Substitutions in a minibinder against an archaeal DUF192 protein

The starting design was an 84-residue helical minibinder that lay across several loops of its target, a DUF192 domain-containing protein from Archaea. Every structure here was predicted, and every effect on binding was inferred from those models rather than measured.

Target: MALNNFTYTDERNKKRAIKVKRVSVFSTGLMFKRNSSPLLFDMGEYRTFSIHSLFCPRFKALWLDTEKKVVKIIDVKPWKLNLRGEGRYLLEIPLK

Starting design: NKEEKLKAIMKKMAKLIVKLIKHVKDEEALEKIKAKFSKESKKPKTLKEYIATMLAFGLAILKEHPDDKEIRKLVKEMKELAKF

Predicted structure:
Amino acid sequence: MALNNFTYTDERNKKRAIKVKRVSVFSTGLMFKRNSSPLLFDMGEYRTFSIHSLFCPRFKALWLDTEKKVVKIIDVKPWKLNLRGEGRYLLEIPLK
Amino acid sequence: NKEEKLKAIMKKMAKLIVKLIKHVKDEEALEKIKAKFSKESKKPKTLKEYIATMLAFGLAILKEHPDDKEIRKLVKEMKELAKF
Repeated sequence: MALNNFTYTDERNKKRAIKVKRVSVFSTGLMFKRNSSPLLFDMGEYRTFSIHSLFCPRFKALWLDTEKKVVKIIDVKPWKLNLRGEGRYLLEIPLK
Repeated sequence: NKEEKLKAIMKKMAKLIVKLIKHVKDEEALEKIKAKFSKESKKPKTLKEYIATMLAFGLAILKEHPDDKEIRKLVKEMKELAKF
């Protein structure tokens, strides 16, 4: 899949632009990936959901509302389960 | 429908893996196993392969603690889940 430009409003109310790979909500995400591009999930509606980081590298997770404004941000260490948030979009940015 | 069944199995496998990780007291051995499975170049591509890899992680922990009753119980549960 080609990378797409994605614009969002960060936690400090600043506009940010990032190139992302748009993935299905059924994607395995960052599992077993070493040098992935940032991933963007679109849930289709604002709702509560959980993520995990089993077999993932460390990443920053951003839950975004329908206006693409960050409503929750966490630094996700590998091997975590049941990381809950609310949003329409999820942005996963691999960290080094 | 088969995809939903496999996802349910993956969810249950993930919960068992968390229980295994919380139970293991040998932090050094656990971190080596985690690193091995994070650095493996052969990456699973299908949901069945993901489940098999998750089971392999549990088996690696069991190999380090073969007489631990809780680890044996958890890995047995993982084996049953992997028999889809």

The binder's first helix ran from the target's Phe26 and Met31 past Leu54 and Phe55 to Trp79 and Leu81. The second met Trp79 and Phe55, the following loop touched Phe32, and the third helix reached Thr28, Met31, Phe32, Phe55 and Trp79. Substitutions always refer to the binder, and each trial was made on the best design so far, called the parent.

The first trial, F37I in the second helix, was expected to hurt binding. Phe37 had rested against the target's Phe55, whereas the variant could not be docked reliably. Isoleucine may have been a poor replacement for the flat ring.

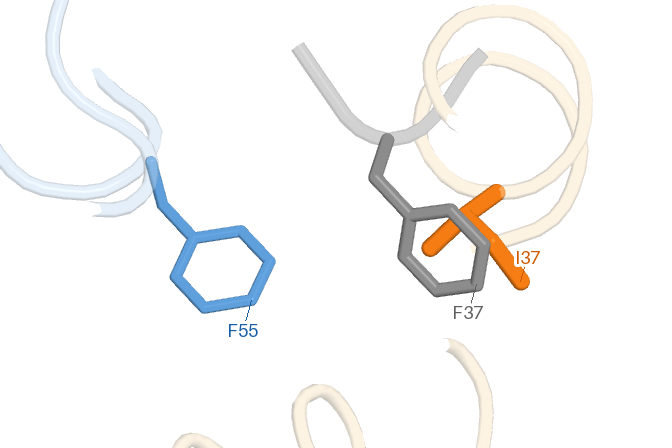
F37I overlaid on the parent's pose near Phe55, with the old side chain gray, the new one orange and target residues blue. Here and below, any dashes link polar atoms that lie close in one sampled model; the text goes by what most predictions agree on, which may be fewer bonds.

K7E/M10W, both in the first helix, was also predicted to hurt. Lys7 had lain against the target's Phe26, and Met10 against its Met31. The variant's placement was uncertain, so the charge reversal and the added bulk could not be told apart as causes.

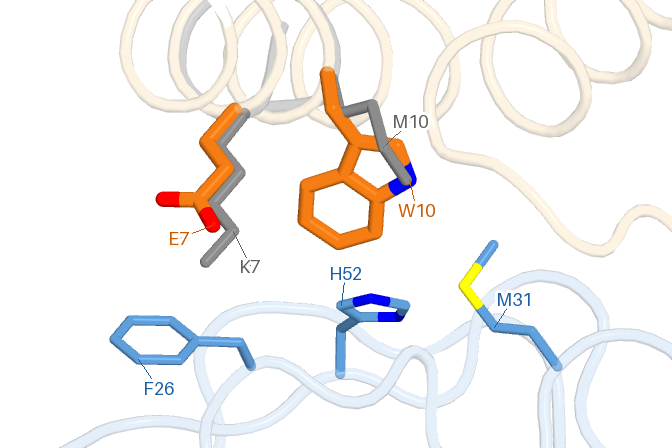
K7E/M10W overlaid on the parent's pose near Phe26, Met31 and His52.

I17V, in the same helix, made little predicted difference. Isoleucine had touched the target's Leu54 and Phe55, while the shorter valine only grazed Trp79. Those contacts seemed dispensable, but the parent stayed.

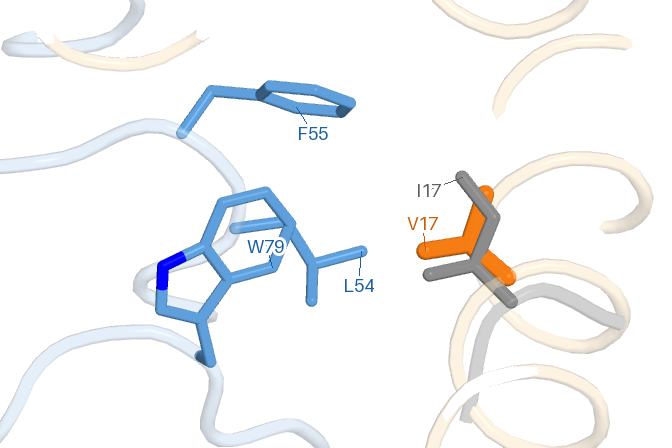
I17V with Leu54, Phe55 and Trp79.

S41V, in the second helix, was expected to help and was carried forward. Serine had made no consistent contact. With valine, the backbone here hydrogen-bonded to the target's Arg34, and the binder's Lys43 reached the target's Lys33. Since the bond came from the backbone, valine may have acted by adjusting how the helix sat.

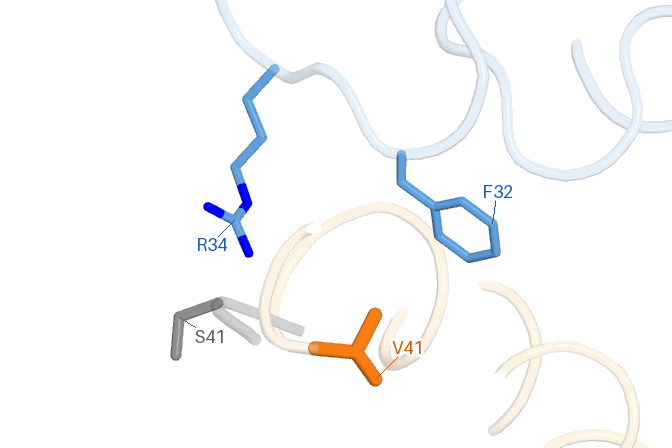
S41V with Phe32 and Arg34.

Next door, E40V was expected to hurt. Glutamate had just brushed the target's Arg34; valine leaned on Phe32 instead, and the binder's Lys43 lost the target's Lys33. An acid near the arginine may have been worth more than extra nonpolar contact.

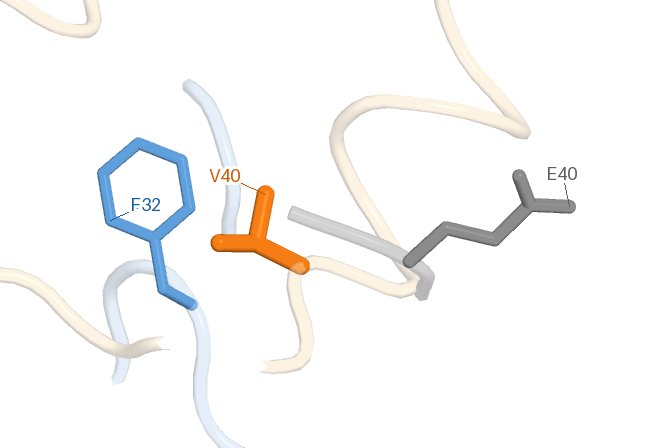
E40V with Phe32, the parent overlaid on the new pose.

P44R/F57K, in the loop and third helix, was predicted to hurt badly. Pro44 had touched the target's Phe32, and Phe57 its Phe55 and Trp79. No dependable binding arrangement emerged. Placing charges against these aromatic rings was plausibly costly, though neither substitution was tested alone.

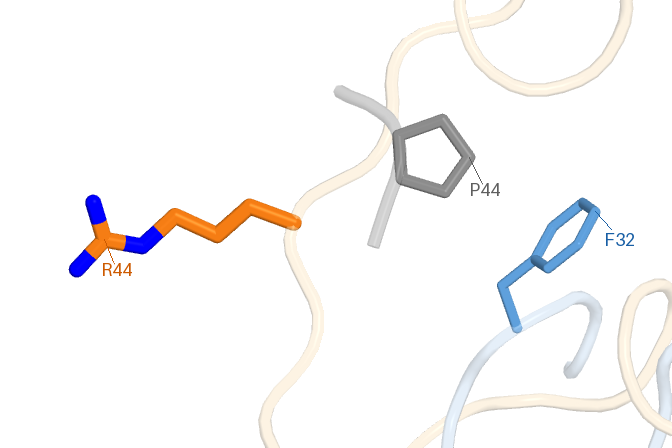
P44R, from P44R/F57K, overlaid on the parent's pose near Phe32.

Y50Q, in the third helix, was expected to help greatly and became the parent. Tyrosine had hydrogen-bonded to the target's Thr28 and covered Thr28, Met31 and Phe32; glutamine kept only Phe32. In the first helix, Lys7 gained the target's Thr28, Met10 gained Phe32, and Ile21 moved from Trp79 to Leu81. The binder's Lys43 lost its Lys33 contact. Removing the bulky ring may have let the first helix settle better.

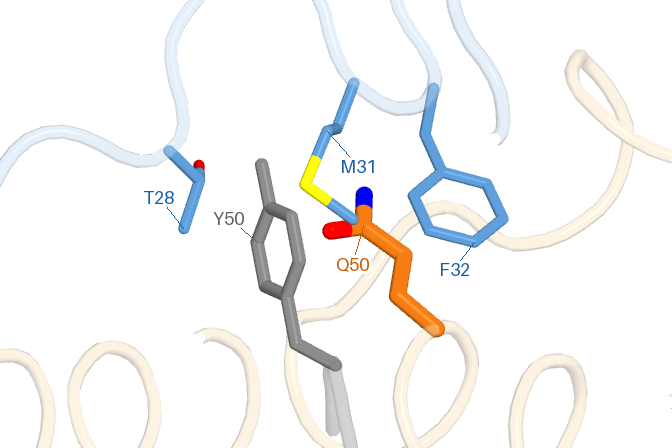
Y50Q with Thr28, Met31 and Phe32.

V41M was predicted to help and was kept. By now Val41 touched the target's Phe32 and Phe55, as did methionine, whose longer, flexible chain may have fitted the rings better. The binder's Lys45 replaced Pro44 against Phe32, and its Lys42 left the target's Arg34, probably easing repulsion between positive charges.

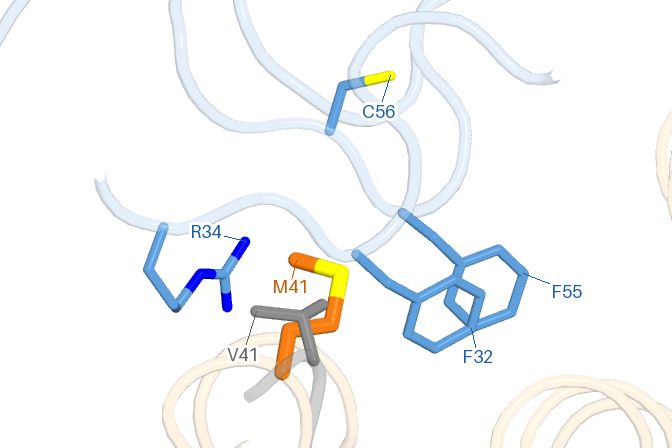
V41M with Phe32, Arg34, Phe55 and Cys56.

K34H, in the second helix, was expected to hurt severely. Lysine had lain along the target's Trp79; histidine kept that contact and added a hydrogen bond. Although the binder's Ile21 gained Leu54, its Lys7, Ile17 and Val18 lost the target's Thr28, Leu54 and Leu81, respectively. The new bond apparently did not offset a disturbed first helix.

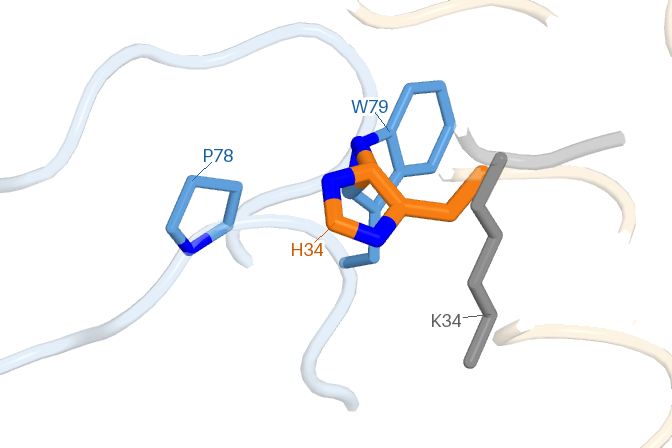
K34H with Pro78 and Trp79.

K22I, in the first helix, likewise was expected to hurt greatly. Lysine had reached the target's Leu81, but isoleucine found no lasting partner and the binder shifted. Its Lys7 and Met10 left Thr28 to Leu6, and Met10 traded Phe32 for Met31 and His52. Lysine's long hydrocarbon stem probably supplied reach that isoleucine lacked.

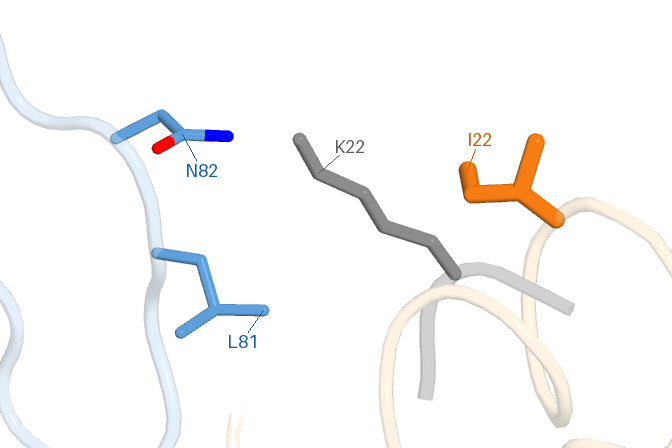
K22I with Leu81 and Asn82.

M10L was predicted to hurt. Methionine had spanned the target's Thr28 and Phe32, whereas leucine met only Thr28, which the binder's Lys7 no longer touched. The shorter, branched chain seemed unable to bridge the two.

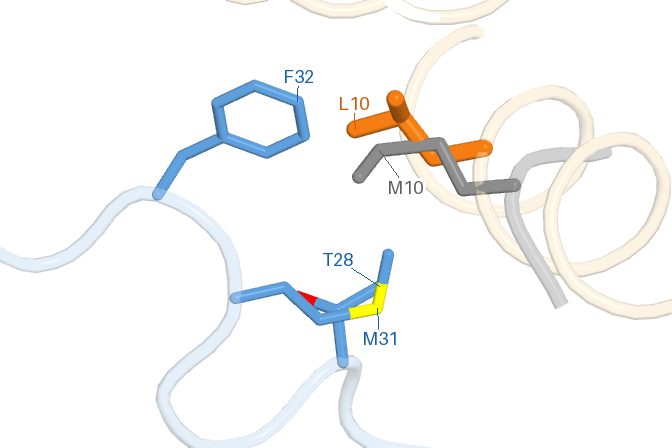
M10L with Thr28, Met31 and Phe32.

For K34Y, the expectation was that it would hurt considerably. Tyrosine, like lysine, lay against the target's Trp79. The binder's Ala14, Ile21 and Pro44 gained contacts, but its Lys7 lost Thr28, and Val18 and Lys22 lost Leu81. Both rings tried here thus loosened contact with Thr28 and Leu81, suggesting a preference for a flexible chain whose positive charge could suit the tryptophan ring.

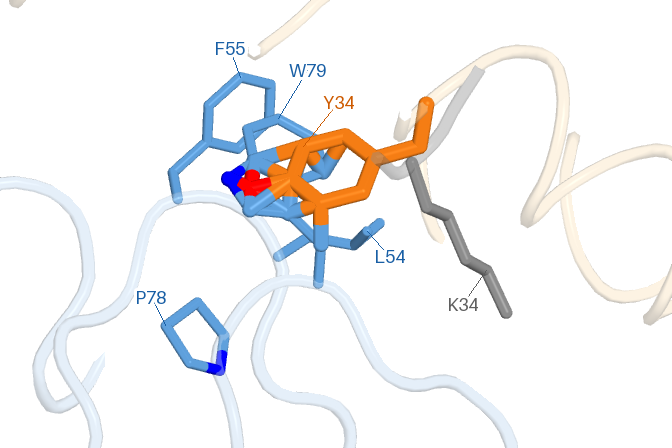
K34Y with Leu54, Phe55, Pro78 and Trp79, the parent overlaid on the new pose.

K11Q, in the first helix, was expected to be about neutral and was not adopted. Both side chains touched the target's Phe26 and hydrogen-bonded to the backbone of Ser27, with glutamine also bonding to that of Phe26. A long hydrogen-bond donor seemed sufficient, charged or not.

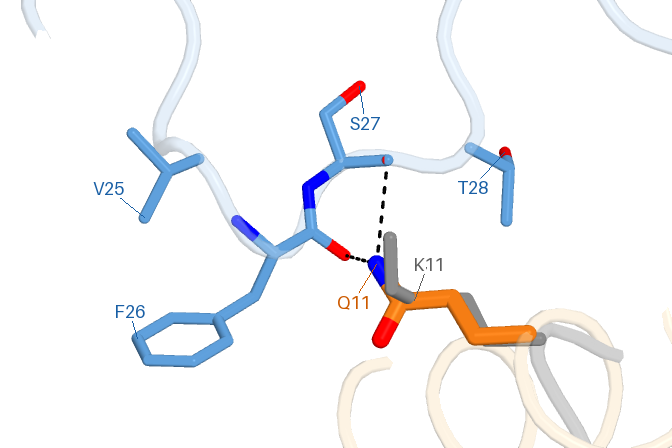
K11Q with Val25, Phe26, Ser27 and Thr28.

F57M was expected to hurt. Methionine retained phenylalanine's partners, the target's Phe55 and Trp79, while the binder's Ala14 gained Met31 and its Lys7 lost Thr28. The contacts explained little, but a rigid ring may have fitted the aromatic pair better.

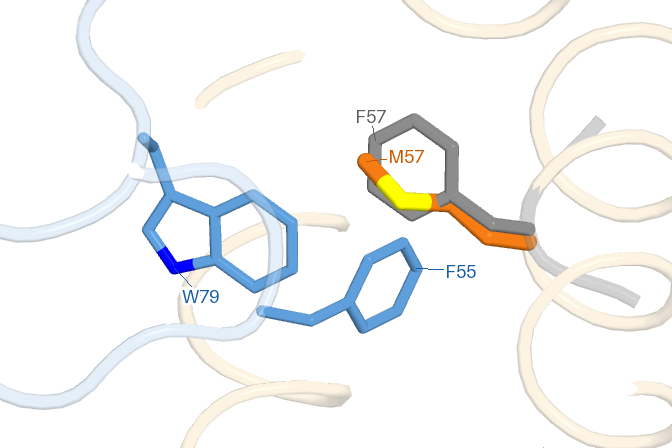
F57M with Phe55 and Trp79.

F37I/P44A was predicted to hurt. In this parent, Phe37 touched the target's Trp79 and Pro44 had no regular partner. Isoleucine added Phe55 and alanine met Phe32, but the binder's Lys22 lost Leu81 and its Lys45 lost Phe32. The result agreed with F37I alone, although the alanine's share was unknown.

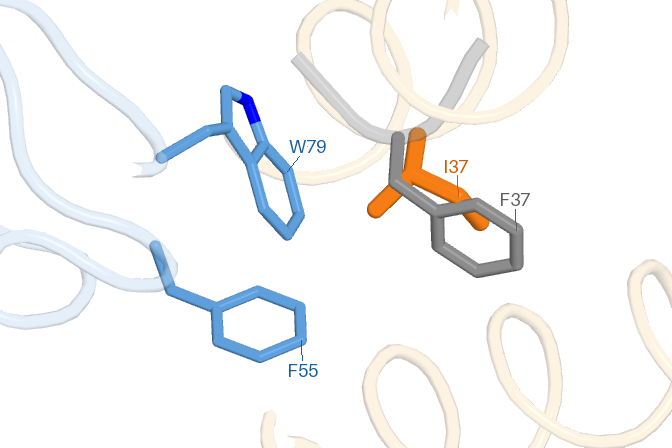
F37I, from F37I/P44A, with Phe55 and Trp79.

V18A/S38Q, in the first and second helices, was expected to help and was kept. Alanine preserved valine's contact with the target's Leu81. Ser38 had hydrogen-bonded to Trp79; glutamine did too, while also bonding to the backbone of Cys56 and touching Pro78. Its longer reach offered a plausible explanation, but the two substitutions were never separated.

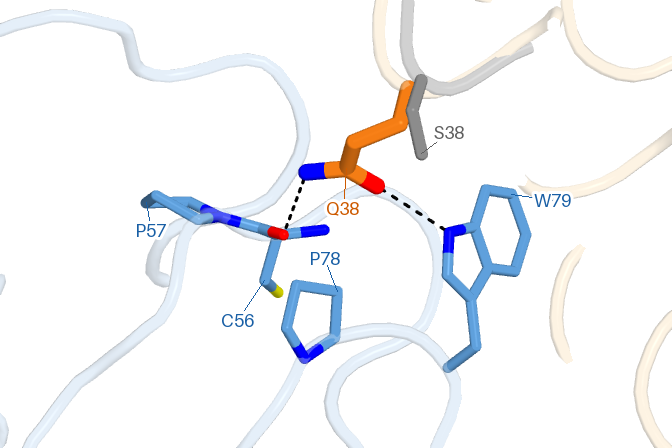
S38Q, from V18A/S38Q, with Cys56, Pro57, Pro78 and Trp79.

That variant was the best overall. It differed from the start by V18A/S38Q/S41M/Y50Q, had a confidently modelled interface, and was predicted to bind far better.

Final design: NKEEKLKAIMKKMAKLIAKLIKHVKDEEALEKIKAKFQKEMKKPKTLKEQIATMLAFGLAILKEHPDDKEIRKLVKEMKELAKF

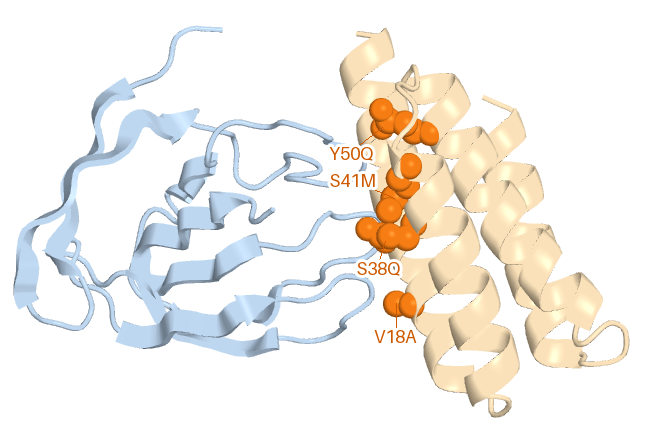
The final complex, with the target pale blue, the binder pale orange and side chains that differ from the start as orange spheres.

The predictions favored a binder that covered the target's Phe32, Phe55 and Trp79 while its first helix stayed against Thr28 and Leu81. On the binder, that meant methionine at 10 and 41, phenylalanine at 37 and 57, and long, flexible lysines at 22 and 34. Glutamine was preferred to tyrosine at 50, and glutamine at 38, paired with alanine at 18, linked two target loops. Position 11 accepted either long donor, and 17 tolerated a smaller nonpolar residue. The models argued against rings at 34, shorter branched chains at 10 and 22, valine in place of Glu40, and the paired charges at 44 and 57. An added contact or hydrogen bond was generally not favored when the first helix lost its seating.